The target is a DUF1059 domain-containing protein from Paraburkholderia: MTRKYIDCREFPSETNCTVALSADSDGELLEAAVQHAVSVHKHADSPELREQLKTLFHEGTPPVEARHA

The starting binder is an antibody Fv: VH: QVQLQQSGPRLVRPSQTLSLTCAISGDSVSSTGVAWSWIRQSPSRGLEWLGRTFYYSKWYNDYAVSVKSRITVNPDTSRNQFTLQLNSVTPEDTALYYCARETSGEETGVLGIFDYWGQGTLVTVSS VL: QSALTQPASVSGSPGQSITISCTGTSSKVRRLNDVNWYQQHPDKAPKVLLYEDSKRPSGVSSRFSGSKSGNTASLTISGLQAEDQADYHCSSRALWFGTVFGGGTKLTVL

Computed backbone of the complex, before any changes:
């Protein structure tokens, strides 16, 4: 079991979302990320959303600060 | 060979609804694994993705945040086409509007590649 | 304001190589999702030139190549030809879904 995260800051977006989510299981992380996207950003829960979110997971913990761009 | 043919009015008054149609040949609007998108282009904003519709066991829509409150994209399976409706337009909606087929990447399997485009429709929003 | 920054213009002479960059505009963007490149000649719709960072569709010359590192992608055109004079647009997937485009680069062949 490996802890993973997804980080709104990592990718270009139309919003300035700064949330990062972490969990010990892929299932927990995916459901948290989907609920965030649906509830906060008002996106539809779709198979396409779920597949895209899975491609964004990283092992470990999100960085505290931005690196040199 | 996939072809996209656009139609719709070129002049719309402020506060009205912009409506465009994209007819598809060489593919089906209900094909699984692709989506059908609207993209617009203006000198001030460049290319902007607006929204899409796609079929995966049922119909889904995704809309850009900037237009989500005003946009609807609908499939029409009987005519093999899809439409754009953009409500409450202002002069800032003046742009060249394209429809496009959106396909997925080979490595990721995730949509985001616009491989066929319509001819474009210049829509002017003016009194 | 585009979420991806491209130079407004680039120029080169026939036979030279040129590179067009595409960089996340926000200082917090650390990397890009899959980057696609579109070529657009005057009065024409864009045409996909590269996809998934560096892959070429059938019929696109090997003179076009792409790379990506961190929050920056690059399109390189080698052996520049007069027909390459066009606008070039990069795109990347947004965080949740949808596509963000760069502001576009006008390439002039002198």
């Amino acid at each position: 079991m490996t802890r993973k995260y997804i980080d709104c800051r990592e990718f270009p977006s139309e919003t300035n979302c700064t949330v990062a989510l972490s969990a010990d299981s892929d299932g927990e992380l995916l459901e948290a990320a989907v609920q965030h996207a649906v509830s906060v950003h008002k996106h539809a829960d779709s198979p396409e959303l779920r597949e895209q979110l899975k491609t964004l997971f990283h092992e470990g913990t999100p960085p505290v600060e931005a690196r040199h761009a | 060979q996939v072809q996209l043919q656009q139609s719709g009015p070129r002049l719309v008054r402020p506060s009205q609804t912009l409506s465009l149609t994209c007819a598809i040949s060489g593919d089906s609007v209900s094909s699984t694994g692709v989506a059908w998108s609207w993209i617009r282009q203006s000198p001030s904003r460049g290319l902007e993705w607006l929204g899409r519709t796609f079929y995966y066991s049922k119909w889904y829509n995704d809309y850009a945040v900037s237009v989500k409150s005003r946009i609807t994209v609908n499939p029409d399976t009987s005519r093999n086409q899809f439409t754009l409706q953009l409500n409450s337009v202002t002069p800032e909606d003046t742009a060249l509007y394209y429809c496009a087929r959106e396909t997925s990447g080979e490595e990721t399997g995730v949509l985001g590649i616009f491989d066929y485009w319509g001819q474009g429709t210049l829509v002017t929003v003016s009194s | 304001q585009s979420a991806l920054t491209q130079p407004a213009s680039v120029s080169g002479s026939p036979g030279q190589s040129i590179t067009i960059s595409c960089t996340g505009t926000s200082s917090k963007v650390r990397r890009l999702n899959d980057v696609n490149w579109y070529q657009q000649h005057p009065d024409k719709a864009p045409k996909v030139l590269l996809y998934e960072d560096s892959k070429r569709p059938s019929g696109v010359s090997s003179r076009f190549s792409g790379s990506k590192s961190g929050n920056t992608a690059s399109l390189t055109i080698s052996g520049l030809q007069a027909e390459d004079q066009a606008d070039y647009h990069c795109s990347s997937r947004a965080l949740w879904f949808g596509t963000v485009f760069g502001g576009g680069t006008k390439l002039t062949v002198l």

The site includes the target's stretch from Cys8 to Glu14, a patch around Ala37, His41 and His43, and helical residues from Pro47 to Leu56. Binder residues are marked VH or VL and numbered sequentially along each chain; unmarked residues are the target's. All structures and outcomes here are computed predictions, not measurements. Each variant is made from, and compared with, the best design so far, called the parent.

Leucine in place of both VL Arg93 and VL Phe97, applied to the starting binder, is predicted to yield a far tighter binder. In CDR-L3, VL 93 trades a hydrogen bond to Gln52 for packing against it, and VL 97 moves from His43 to Pro12. The pose shifts, bringing VH Thr108 against Thr55 and letting VL Arg31 hydrogen-bond to the backbone of Thr55 and Leu56. The leucines may seat the loop better, though neither can be credited alone. This variant becomes the parent.

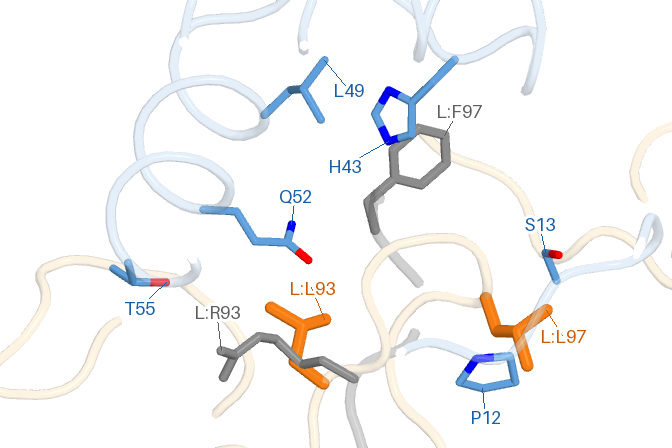
Leucine in place of VL Arg93 and VL Phe97, with old side chains gray, new ones orange, and target residues including Pro12, His43 and Gln52 blue. These views use one predicted model apiece and draw its polar contacts as dashes; only those that persist from model to model count as bonds in the text.

Within the parent, isoleucine in place of VL Asn33 and serine in place of VL Trp96 greatly decrease predicted affinity. The tryptophan lies against Cys8, Ser13, Ala37, His41 and His43, whereas serine only grazes His43. VL Ile33 gains packing with Leu56, but that probably cannot repay the loss of a broad aromatic ring.

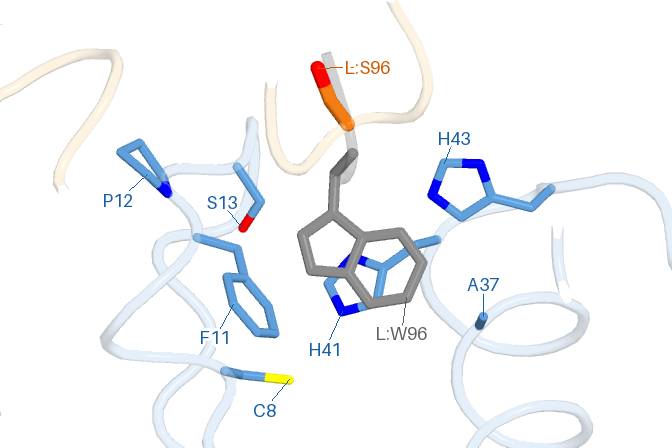
Serine in place of VL Trp96, shown with Cys8, Ala37, His41 and His43.

Checked in silico, proline in place of VH Gly109 with serine in place of VL Arg31 looks like a wash. VH 109 swaps a faint contact with Glu48 for one with Glu51. Serine gives up the arginine's salt bridge to Glu10 and hydrogen bonds to Thr55, Leu56 and His58, while VL Lys28 gains contact with Arg9. Either those polar bonds are worth little, or other changes offset their loss. The parent stays.

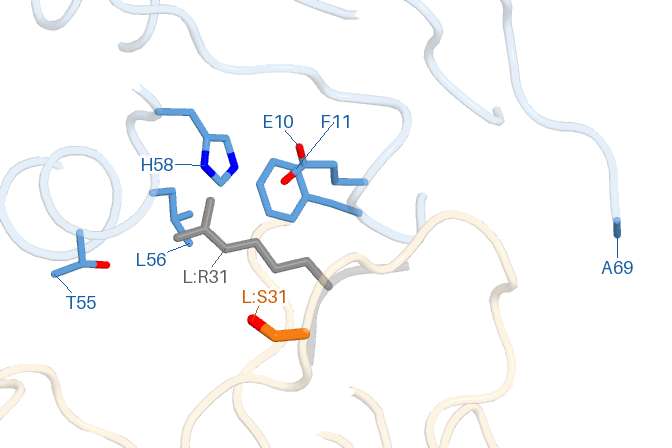
Serine in place of VL Arg31, shown with Glu10, Thr55, Leu56 and His58.

Arginine in place of VL Lys28, isoleucine in place of VL Val29 and glycine in place of VL Leu95 are predicted to yield a far looser binder. The leucine nestles among Phe11, Gln52, Leu53 and Leu56, a mostly hydrophobic patch; glycine offers only a backbone hydrogen bond to Gln52. The pose shifts, with VL Arg28 reaching Arg9 and VL Ile29 brushing Glu10. Emptying the patch is the likeliest cost.

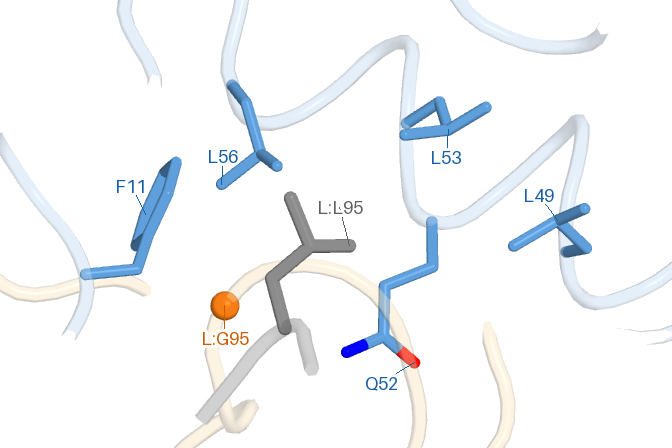
Glycine in place of VL Leu95, shown with Phe11, Gln52, Leu53 and Leu56.

Methionine in place of VH Arg52 and valine in place of VL Leu97 decrease the binder's predicted affinity. VH 52 only skims Glu48 before and after, but loses its positive charge near that acid. The shorter valine draws back from Pro12, and the salt bridge from VL Arg31 to Glu10 disappears. Either mutation could be responsible.

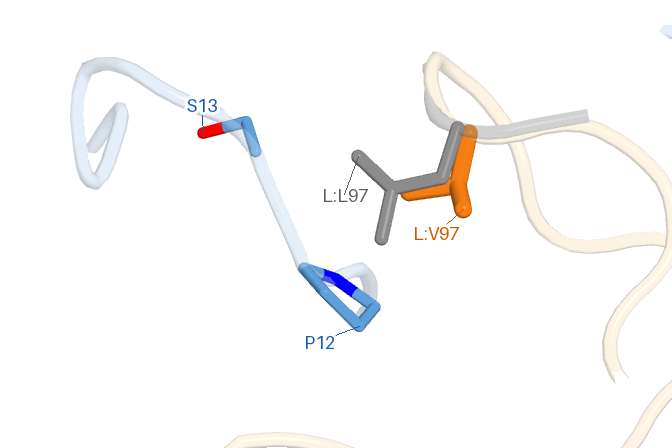
Valine in place of VL Leu97, shown with Pro12 and Ser13.

In silico, proline in place of VH Gly109 with methionine in place of VL Ala94 looks like an upgrade. Alanine hardly reaches Pro12, while the longer methionine rests against its nonpolar ring. The new proline just brushes Glu51, though it may stiffen CDR-H3. Neither mutation is tested alone, and both pass into the new parent.

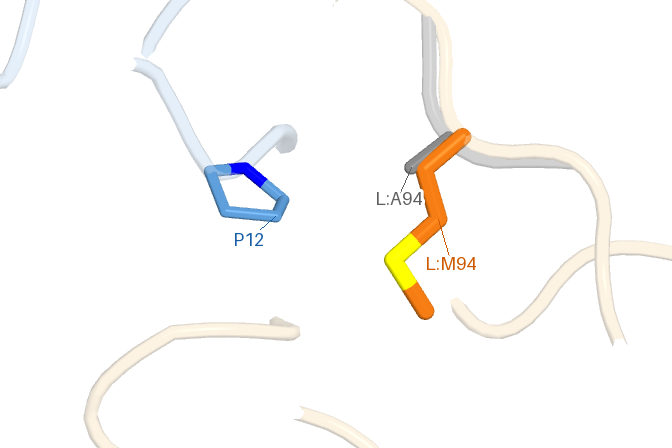
Methionine in place of VL Ala94, shown with Pro12.

Phenylalanine in place of VL Arg31, leucine in place of VL Met94 and alanine in place of VL Leu95, applied to this parent, are expected to yield a much looser binder. Phenylalanine meets His58 but cannot make the arginine's polar bonds, and VL Leu94 loses Pro12. Alanine, like glycine earlier, makes only a backbone hydrogen bond to Gln52, again suggesting that the hydrophobic patch needs filling.

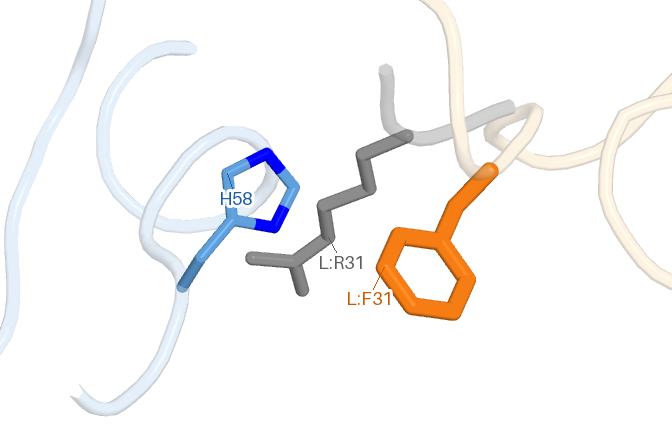
Phenylalanine in place of VL Arg31, shown with His58, the old binder laid onto the new pose.

Alanine in place of VH Arg52, phenylalanine in place of VH Tyr60 and isoleucine in place of VL Leu97 lower predicted affinity. The ring at VH 60 still covers Ser46 and Pro47, and VL 97 still meets Pro12. Alanine loses the light contact with Glu48, and VH Val110 leaves Glu51. Lost charge may matter, but these modest changes do not settle the cause.

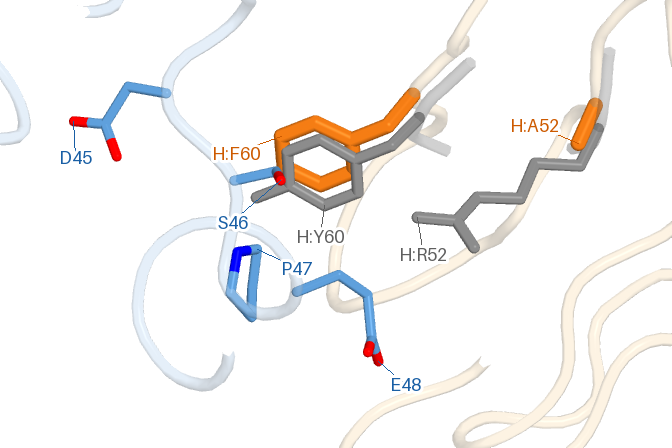
Phenylalanine in place of VH Tyr60 and alanine in place of VH Arg52, shown with Ser46, Pro47 and Glu48.

Modelled together, glycine in place of VL Arg31 and isoleucine in place of VL Leu93 look like a downgrade. Glycine drops the arginine's interactions, and neighbouring VL Arg30 loses its backbone hydrogen bonds to Glu10 and Ala69. Isoleucine, branched nearer the backbone, scarcely reaches Gln52. Since the variant with VL Ser31 holds level, a floppier CDR-L1 or a poorer fit at Gln52 may matter more than the lost salt bridge.

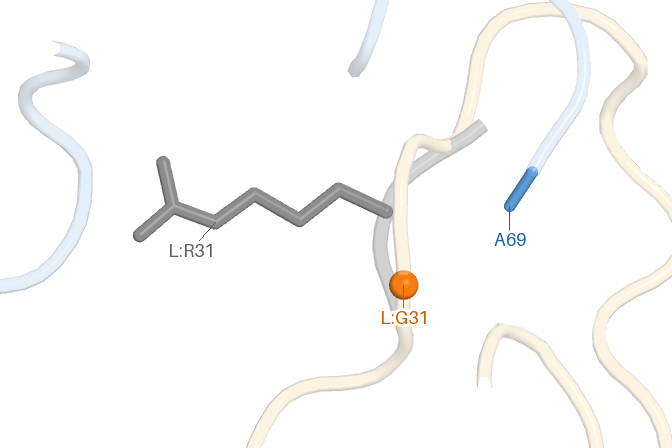
Glycine in place of VL Arg31, shown with Ala69, the old binder laid onto the new pose.

Tyrosine in place of VH Leu111 and histidine in place of VL Leu93 are predicted to yield a looser binder. Tyrosine keeps both the packing and the backbone hydrogen bond with Glu48. Histidine replaces packing against Gln52 with a hydrogen bond, as the starting arginine had. Although Gln52 is polar, it seems better served here by a nonpolar neighbour.

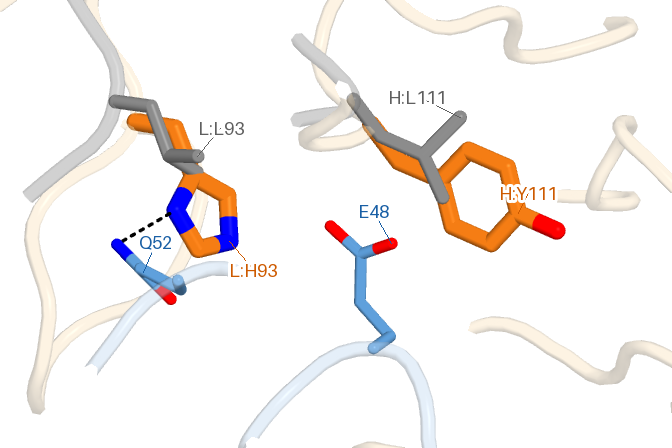
Tyrosine in place of VH Leu111 and histidine in place of VL Leu93, shown with Glu48 and Gln52.

Within the parent, tyrosine in place of VH Phe54 and serine in place of VH Thr108 sharply decrease predicted affinity. Tyrosine stays against Glu48 and adds a hydrogen bond to its backbone, while serine, lacking threonine's methyl group, nearly lets go of Thr55. Lost packing or the cost of burying a hydroxyl may contribute, but the contacts do not explain so large a drop.

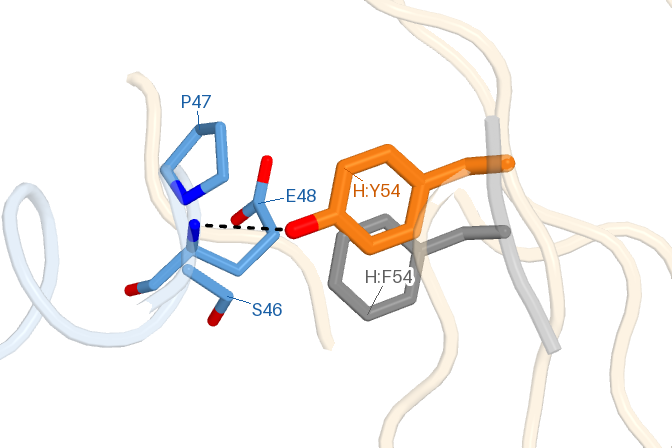
Tyrosine in place of VH Phe54, shown with Ser46, Pro47 and Glu48.

Checked in silico, arginine in place of VL Lys28 with glutamine in place of VL Met94 comes out about even. Where lysine only skims Phe11 and Pro12, arginine lies along Arg9 and Asn16 and hydrogen-bonds to the backbone of Cys8 and Cys17. However, glutamine eases off Pro12, and VL Arg30 loses its backbone bonds. Gains and losses may cancel, and neither mutation is kept.

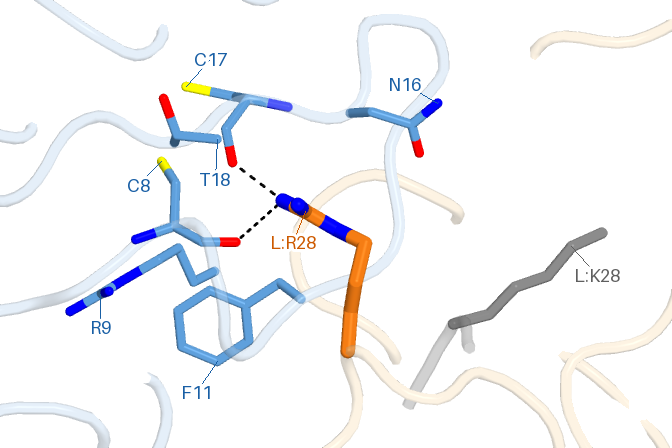
Arginine in place of VL Lys28, shown with Cys8, Arg9, Asn16 and Cys17, the old binder laid onto the new pose.

Lysine in place of VH Val110 and tyrosine in place of VL Lys28 are expected to yield a looser binder. Tyrosine gains contact with Arg9, Glu10 and Ala66. Valine's fit against Glu51 and Gln52 gives way to glancing contacts, and VH Thr108 loses Thr55. A compact side chain may suit this helical surface better than a long, charged one.

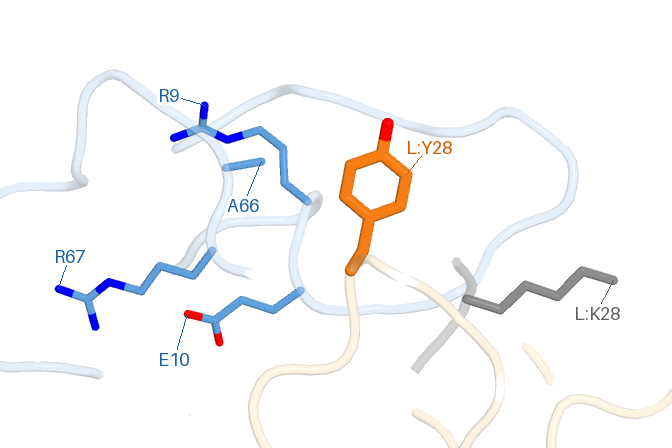
Tyrosine in place of VL Lys28, shown with Arg9, Glu10 and Ala66, the old binder laid onto the new pose.

Arginine in place of VL Lys28, lysine in place of VL Arg30 and glutamate in place of VL Met94 increase predicted affinity. Glutamate keeps the packing against Pro12, but VL Arg28 only brushes Arg9 and Asn16 to Thr18. VL Lys30 gives up the contacts with Glu10, Ala66 and Ala69, and VL Arg31 loses its bonds to Thr55 and Leu56. The contacts do not explain the gain. This variant becomes the parent.

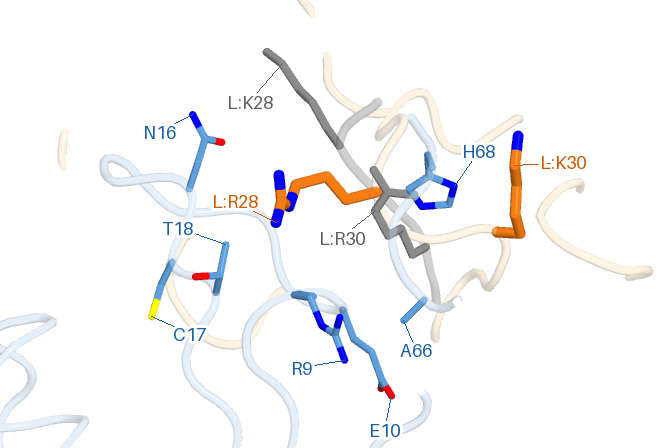
Lysine in place of VL Arg30 and arginine in place of VL Lys28, shown with Arg9, Glu10, Asn16 and Ala66.

In silico, tyrosine in place of VL Glu94 with asparagine in place of VL Trp96 looks like a major downgrade. Tyrosine loses Pro12. Asparagine hydrogen-bonds to His43 and the Pro12 backbone, but abandons Cys8, Phe11, Ala37 and His41. As with serine, a small polar group seems a poor substitute for the indole ring.

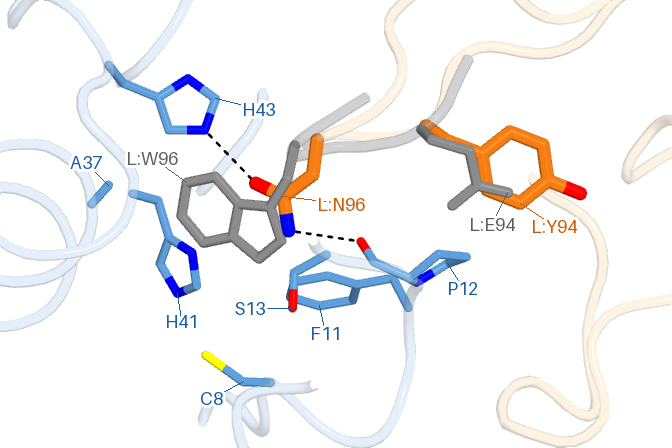
Asparagine in place of VL Trp96 and tyrosine in place of VL Glu94, shown with Phe11, Pro12, His41 and His43.

Asparagine in place of VH Arg52 and histidine in place of VL Leu95 are predicted to yield a far looser binder. The complex cannot be modelled reliably, so the new contacts are unknown. A polar ring plausibly fits badly where leucine sits among Phe11, Leu53 and Leu56, and the charge near Glu48 is also gone.

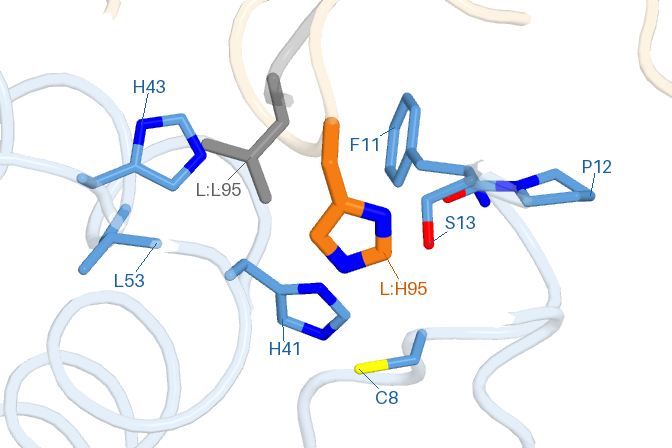
Histidine in place of VL Leu95, shown with Phe11, Pro12 and Leu53.

Within the parent, tyrosine in place of VH Arg52, valine in place of VH Tyr56 and histidine in place of VL Leu93 greatly reduce predicted affinity. VH 52 still grazes Glu48, VH 56 still meets Pro47, and histidine again swaps packing for a hydrogen bond to Gln52. VH Phe54 loses Ser46, VH Val110 loses Glu51, and VH Leu111 loses its bond to Glu48, suggesting that VH sits less snugly.

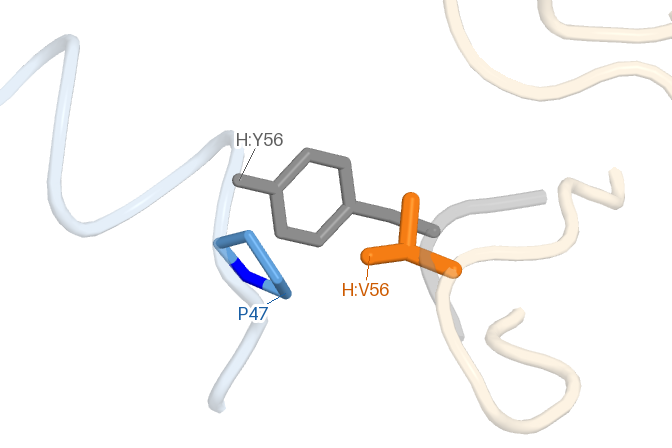
Valine in place of VH Tyr56, shown with Pro47.

The best design carries VH Pro109 with VL Arg28, VL Lys30, VL Leu93, VL Glu94 and VL Leu97. Its interface is modelled with confidence, and it is predicted to bind far better than the start: VH: QVQLQQSGPRLVRPSQTLSLTCAISGDSVSSTGVAWSWIRQSPSRGLEWLGRTFYYSKWYNDYAVSVKSRITVNPDTSRNQFTLQLNSVTPEDTALYYCARETSGEETPVLGIFDYWGQGTLVTVSS VL: QSALTQPASVSGSPGQSITISCTGTSSRVKRLNDVNWYQQHPDKAPKVLLYEDSKRPSGVSSRFSGSKSGNTASLTISGLQAEDQADYHCSSLELWLGTVFGGGTKLTVL

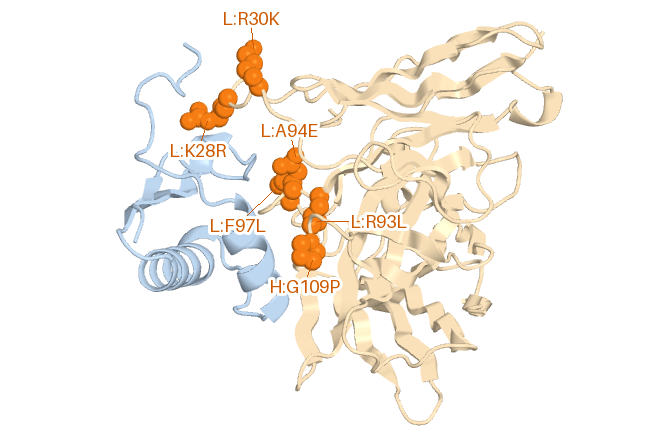
The final complex, with the target pale blue, the binder pale orange and side chains that differ from the start as orange spheres.

Because the mutations come in groups, the lessons for single positions are inferences. The predictions favor a largely hydrophobic CDR-L3: tryptophan at VL 96 spanning Cys8, Phe11, Ala37, His41 and His43, leucine at VL 95 among Phe11, Leu53 and Leu56, and leucines at VL 93 and VL 97 against Gln52 and Pro12. VL 94 does best with a side chain that rests on Pro12, as glutamate and methionine do. Along Ser46 to Thr55, the predictions favor keeping the aromatic VH Phe54, VH Tyr56 and VH Tyr60, the compact VH Thr108 and VH Val110, and VH Leu111 with its backbone bond to Glu48.

They disfavor small or polar residues at VL 95 and VL 96 and histidine at VL 93, and every variant that replaces VH Arg52 fares worse. Extra CDR-L1 contacts bring no dependable benefit, and new hydrogen bonds do not appear to make up for lost packing at the centre of the site.